# Design review: a helical minibinder for Omp10

The target was the outer membrane lipoprotein Omp10 from Rhizobiaceae.

Target sequence: MKIKTSILLLATAAALSACQSSPGPRPLPTIASAPTVDGTWSDPNGLISTFSAGKFDTRTTDGSNAILASGTYVTQPNGVVEISLFSNLKKTTSRVNCRLAGTSQLNCTADSGTQFSLARRG

Starting binder, 69 residues: NHEGETPDEKLERSMRRFFERVLRRLRRNGRRGATKEEMRALLAFLMLLFPQFAEEFERIVERLAREAQ

Here is the predicted structure of the unmutated complex.
């Protein structure tokens, strides 16, 4: 196997590796193994928020299971979770930015300046 | 009676019952000496979900914190 030209064309396929030519770095979702916001979280009043597959809802657990809010979220490359939260009762939208503190606390600030934390339930 | 109640009216009724429970809990915390900041933390997520009630919640927190002094 002395035909270096043909094998160098296969090693030029290593240029695919060398150009690190994944089809352009996508801004999201390149976070592979970091802890995620996905799961269930509680506030001090017994509201349960569920984050899954870019979708979010908040409901009571007091037997009524009323869905108070719903919406979407995106995790930015810097780890900030941007939430677009829609209140089902008042039909208004709020923007919230959250960051994980460890794996079990979510620290959030709304665009109004309101700050709150959620604790992971699962 | 819930006859003729729309889905939105059912949600609002459920929310009134929930808020009554939250207010009872908040009064209990105020009697135990909770600070304004501690009481705000209990209400913070609710104030986000229901911004139309944020001013009322703040007034309640201030009243309860004064009474706990």

The site spanned target strands and their neighboring loops. Binder helix 2 lay against a largely hydrophobic patch including target L47, L68, L85 and F116, while helix 1 reached target loop residues N45, D62 and L89. All structures and binding effects were computed, with no experimental measurement. Each mutant was made from and compared with the reference, the best design up to that point.

## Helix 1 and the target's L89 loop

M15S gave a better predicted interface than the starting design and became the reference. In helix 1, methionine had rested against target L68, whereas serine contacted target L89. A smaller side chain may have let the helix settle more comfortably beside that loop.

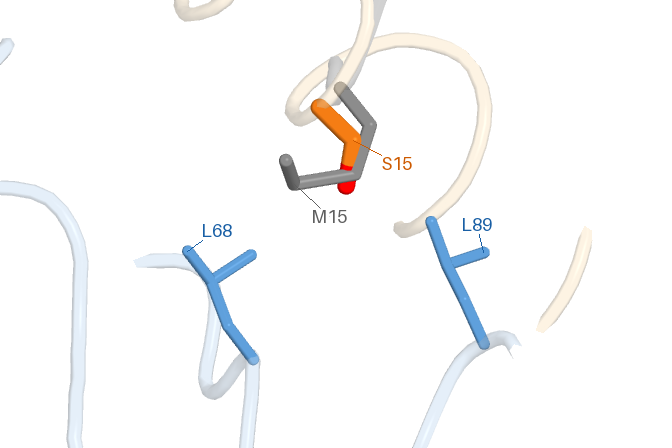
M15S beside target L68 and L89, with the old side chain gray, the new one orange and target residues blue. Throughout, dashed lines are the polar contacts of just the one model drawn; the text follows the consensus of the predictions, so the two can differ.

Judged against the reference, L11M diminished predicted binding. Methionine kept leucine's contacts with target N88 and L89 and also reached target I67 and L68, so the contacts alone did not explain the loss.

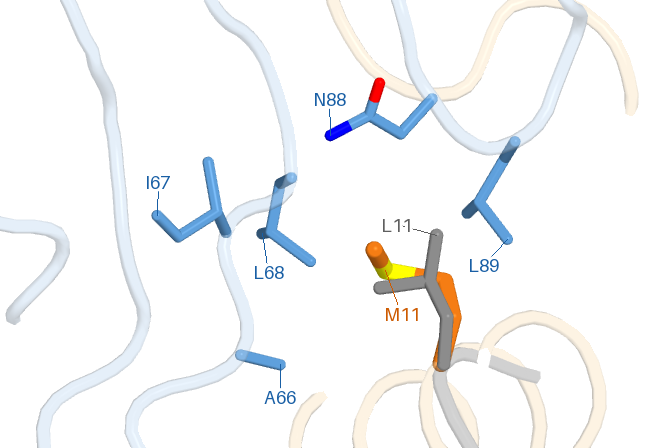
L11M with target I67, L68, N88 and L89.

## The strand patch and its polar border

With F45N in helix 2, the modelled complex was weaker. Phenylalanine had covered target D43, L47, T58, F116 and L118. Asparagine retained only D43 and F116, and its new hydrogen bond to D43 apparently could not replace the lost hydrophobic packing.

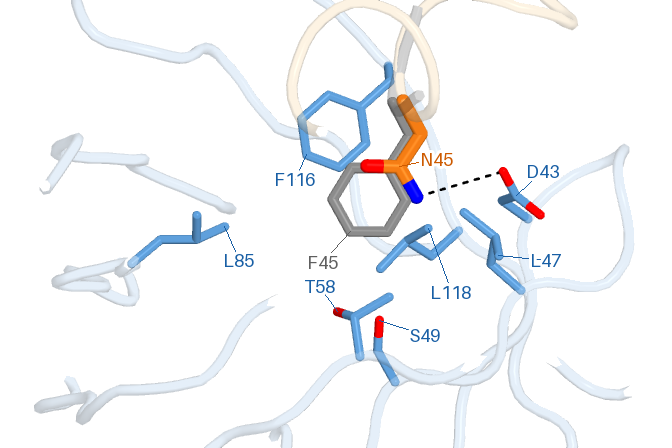
F45N with target D43, L47, T58, F116 and L118.

The R25M mutant's predicted hold on the target was looser. This helix 1 arginine had donated a hydrogen bond to the backbone of target P44. Methionine lay against target N45 but could not supply that bond, a plausible cause of the decline.

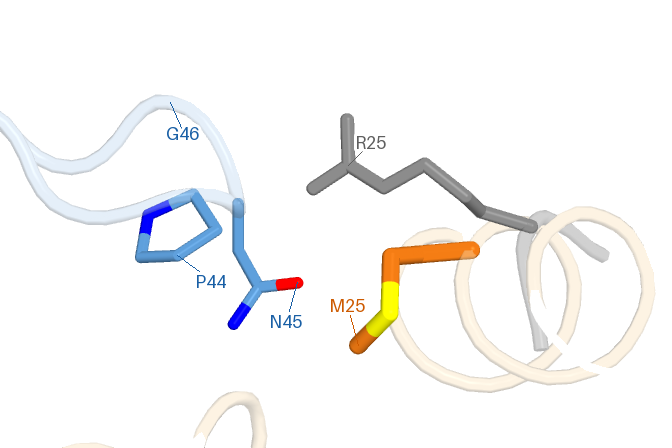
R25M beside target P44, N45 and G46.

The computed interface for E12N+F45P was worse than the reference's. Binder N12 only grazed target L89, where glutamate had packed. Proline kept target D43 and F116 but lost L47, T58 and L118, and binder A44 lost target F116. Proline may also have strained helix 2, although neither substitution was tested alone.

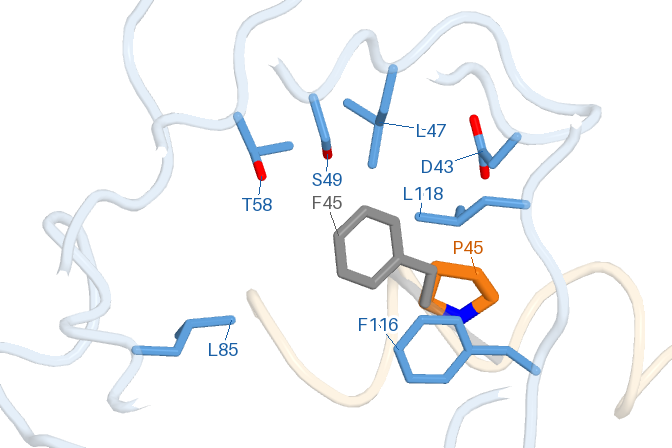
F45P with target D43, L47, T58 and F116.

L48I left predicted binding about the same, and leucine was retained. Both isomers reached from helix 2 to target A110 and F116; isoleucine also touched target T114, without evident benefit.

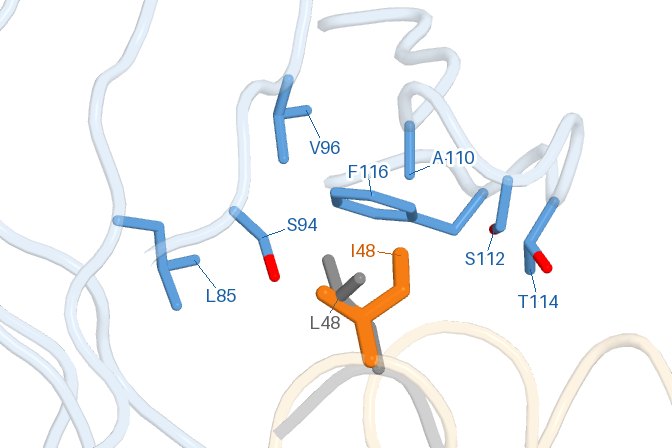
L48I among target A110, T114 and F116.

When F45M was introduced, the complex was predicted to weaken. Methionine preserved most of the ring's contacts but missed target L118, and binder R25 lost its bond to the target P44 backbone. A flexible chain seemed a poor substitute for a broad aromatic face.

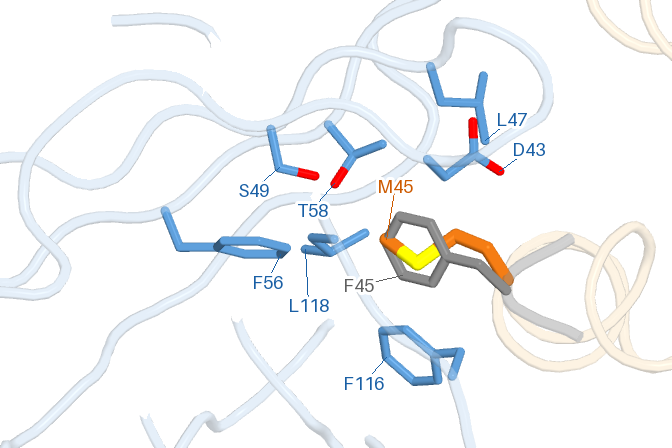
F45M with target D43, L47, T58, F116 and L118.

The R17M+R21M mutant had a firmer predicted hold and became the reference. In helix 1, R17 had only brushed target D62 and S64, and M17 made no lasting contact. Binder M21 still lay against target D62, without arginine's salt bridge. Binder R25 also lost its bond to target P44, and binder A44 its contact with target F116. These losses did not explain the gain, which could not be assigned to either substitution.

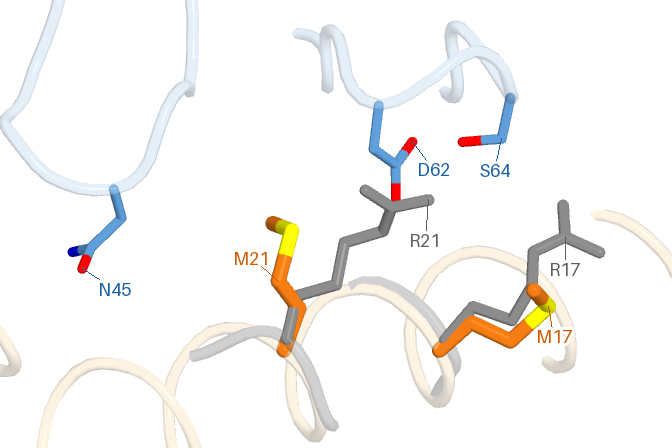
R17M and R21M near target N45, D62 and S64.

## The packing faces of both helices

The predicted interface for L48F was worse than the reference's. Phenylalanine kept target A110 and F116 and added L85, S94, V96 and T114. However, binder L49 lost target L68 and its backbone hydrogen bond to target S87, while binder S15 lost target L89. The larger ring may have displaced its neighbors.

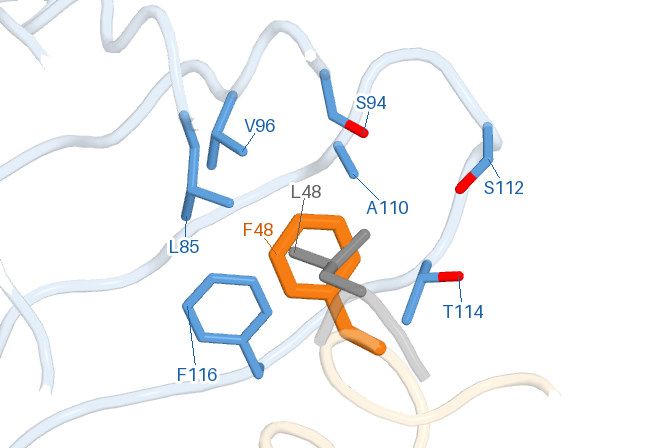
L48F with target L85, S94, V96, A110 and F116.

S14P greatly diminished predicted binding. Serine had only skimmed target S64 and A66, and proline made no steady contact. Binder L11 and S15 both lost their contacts with the target's L89 loop, suggesting that proline, which lacks a backbone amide hydrogen, distorted helix 1.

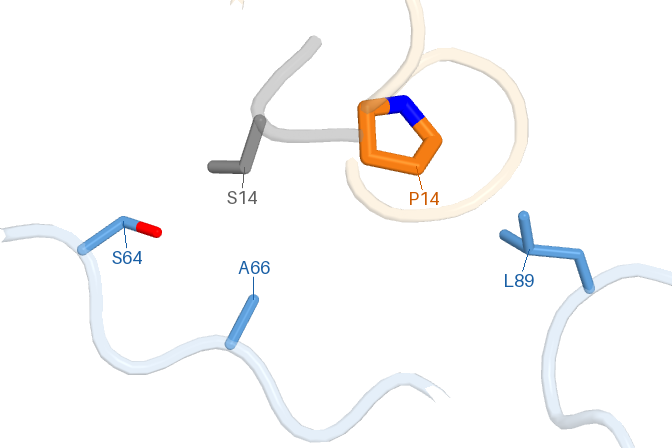
S14P near target S64, A66 and L89.

With R25E+F45W, the modelled complex was far weaker. Glutamate lost arginine's hydrogen bond, which in this reference went to the target N45 backbone. Tryptophan added target F56 and L85, but binder M21 lost target D62 and binder L49 lost target L68. Charge reversal, excess bulk or both could have been responsible.

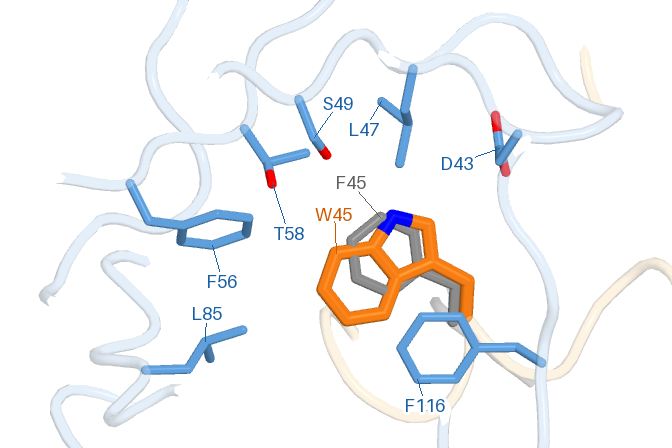
F45W among target D43, L47, F56, L85 and F116.

The F45Y mutant's predicted hold was about as firm as the reference's, which stayed unchanged. Tyrosine preserved aromatic packing, exchanged target L118 for L85 and hydrogen-bonded to target T58, while binder M21 lost target D62. The site appeared to accommodate the hydroxyl without a net gain.

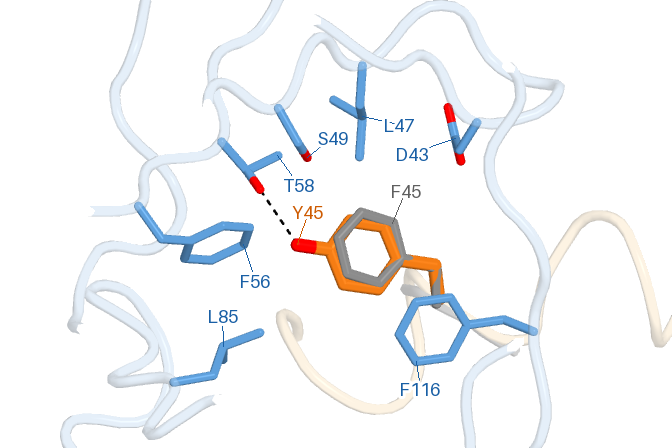
F45Y with target D43, L47, T58, L85 and F116.

The computed interface for L49V was far worse than the reference's. Valine kept target L68 and the backbone bond to target S87, but touched target A69 in place of L85. Its shorter reach and lower helix propensity may both have mattered at the end of helix 2.

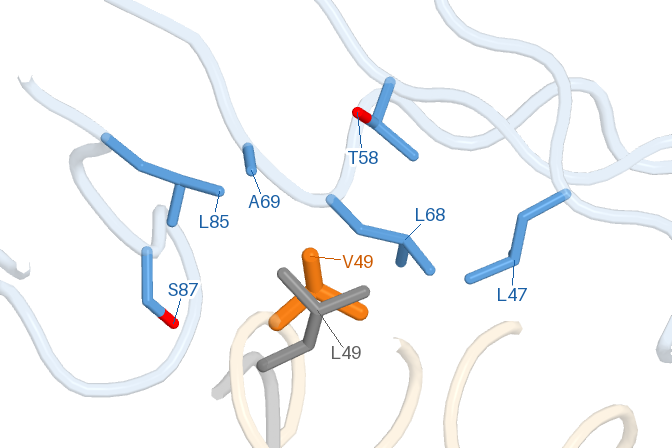
L49V with target L68, A69, L85 and S87.

## The central pocket and flanking loops

F18Q+F45Y+L48F diminished predicted binding. Binder Q18 kept target L47 and T60, gave up N45 and D62, and hydrogen-bonded to target T61. Binder Y45 bonded to target T58, and binder F48 spread onto target L85, S94 and V96. Binder L49 lost target L85 and its bond to S87; that bond had also disappeared with L48F alone, making this substitution a suspect.

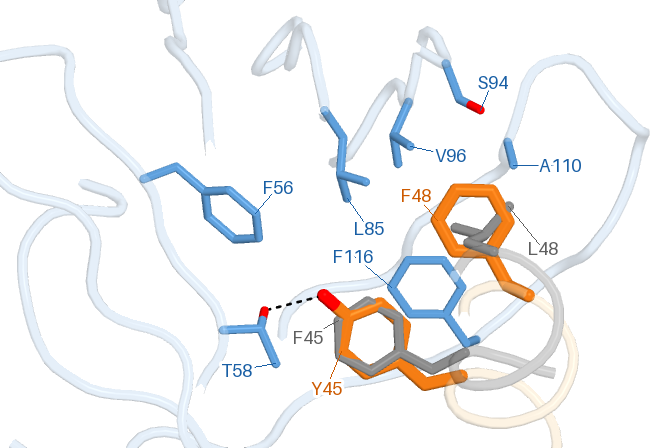
F45Y and L48F with target T58, L85, S94, V96 and F116.

When S15L+F45L+P51L was introduced, the predicted complex was far weaker. The original residues had contacted target L89, the strand patch and target K90, respectively. The mutant could not be placed reliably, so its contacts offered no way to apportion the loss.

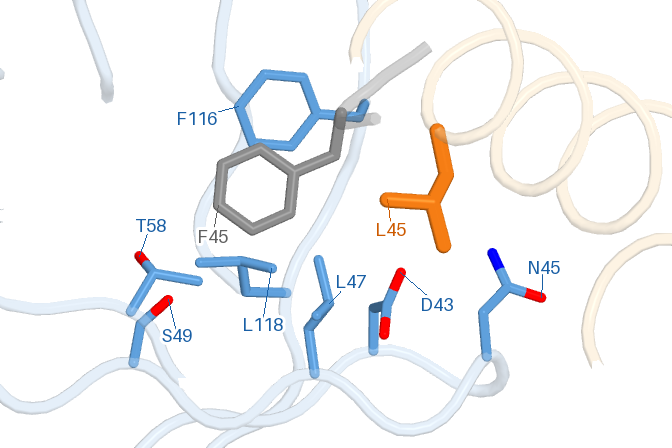
F45L with target D43, L47, T58 and F116.

The F18Q+A44R+F45Y mutant's predicted hold was firmer, and it became the reference. Binder Q18 and Y45 again formed hydrogen bonds unavailable to phenylalanine, with target T61 and T58 respectively. Binder R44 rested on target T114, which alanine had scarcely reached, and binder K10 engaged target S64 and A66. Binder L49 lost target L85 but kept its bond to S87. Comparison with F18Q+F45Y+L48F suggested that adding R44, retaining L48 or both made the difference.

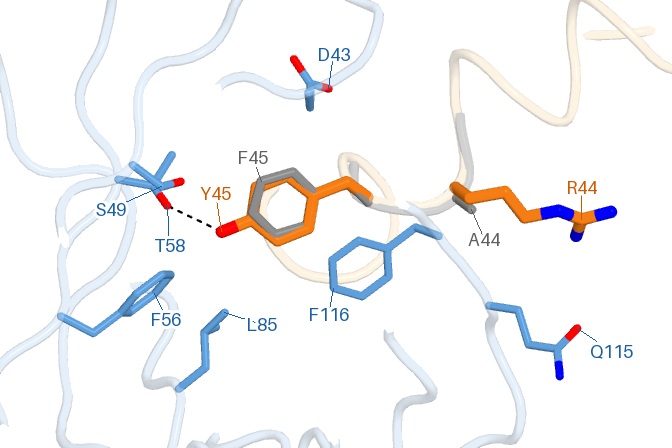
A44R and F45Y with target D43, T58, L85, Q115 and F116.

The predicted interface for P51D was far worse than the reference's. Proline, at the start of helix 3, had rested against target L89 and K90. No reliable binding arrangement emerged with aspartate, so lost nonpolar packing or backbone rigidity remained only a possible explanation.

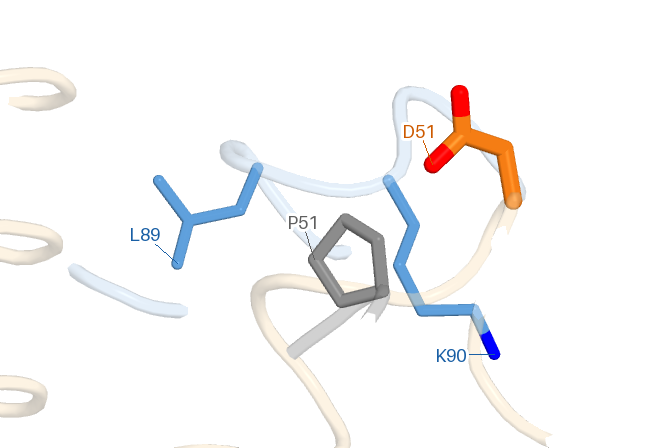
P51D laid onto the earlier design's pose, beside target L89 and K90.

K10M+S14T+L46W greatly diminished predicted binding. Methionine lost lysine's contacts with target S64 and A66, including a hydrogen bond, and threonine lost serine's bonds to target T60 and D62. Tryptophan kept leucine's contact with target L47, added target N45 and bonded to target D43. Erosion of helix 1's polar contacts may have outweighed those additions, but no substitution was isolated.

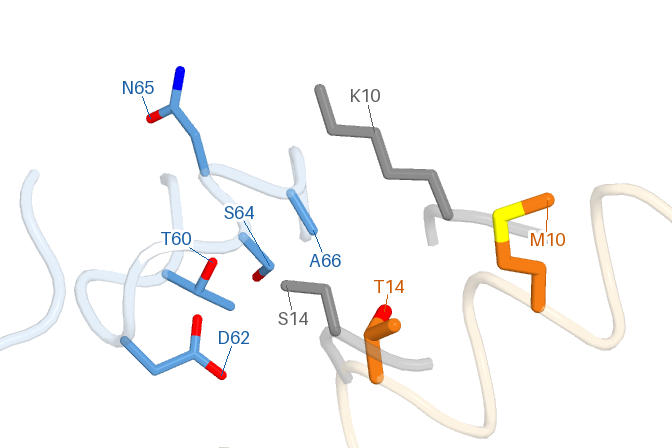
K10M and S14T with target T60, D62, S64 and A66.

## The whole interface

The best design carried M15S+R17M+F18Q+R21M+A44R+F45Y and was predicted to bind far better than the start.

Final binder: NHEGETPDEKLERSSRMQFEMVLRRLRRNGRRGATKEEMRALLRYLMLLFPQFAEEFERIVERLAREAQ

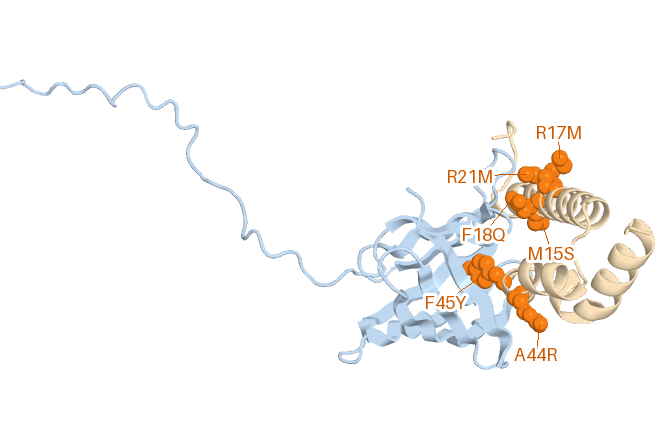
The final complex, with the target pale blue, the binder pale orange and side chains that differ from the start as orange spheres.

The predictions favored a helix 2 that covered the target's strands with phenylalanine or tyrosine at binder position 45, leucine or isoleucine at 48, and leucine at 49, whose backbone bonded to target S87. Along helix 1, they favored leucine at 11, a small serine at 15 and arginine at 25. In the best design, binder K10, R13, S14 and Q18 supplied hydrogen bonds to the target loop from T60 to S64, and binder P51 met target L89 and K90. Binder M17 and M21 were favored only as a pair, and Q18 and R44 only together with Y45.

The predictions disfavored the nonaromatic replacements tried at binder position 45, a bulky ring at 48, shortening L49 to valine, proline at 14 and aspartate at 51. Extra contacts were a poor guide to predicted binding, especially when a larger side chain gained them at its neighbors' expense.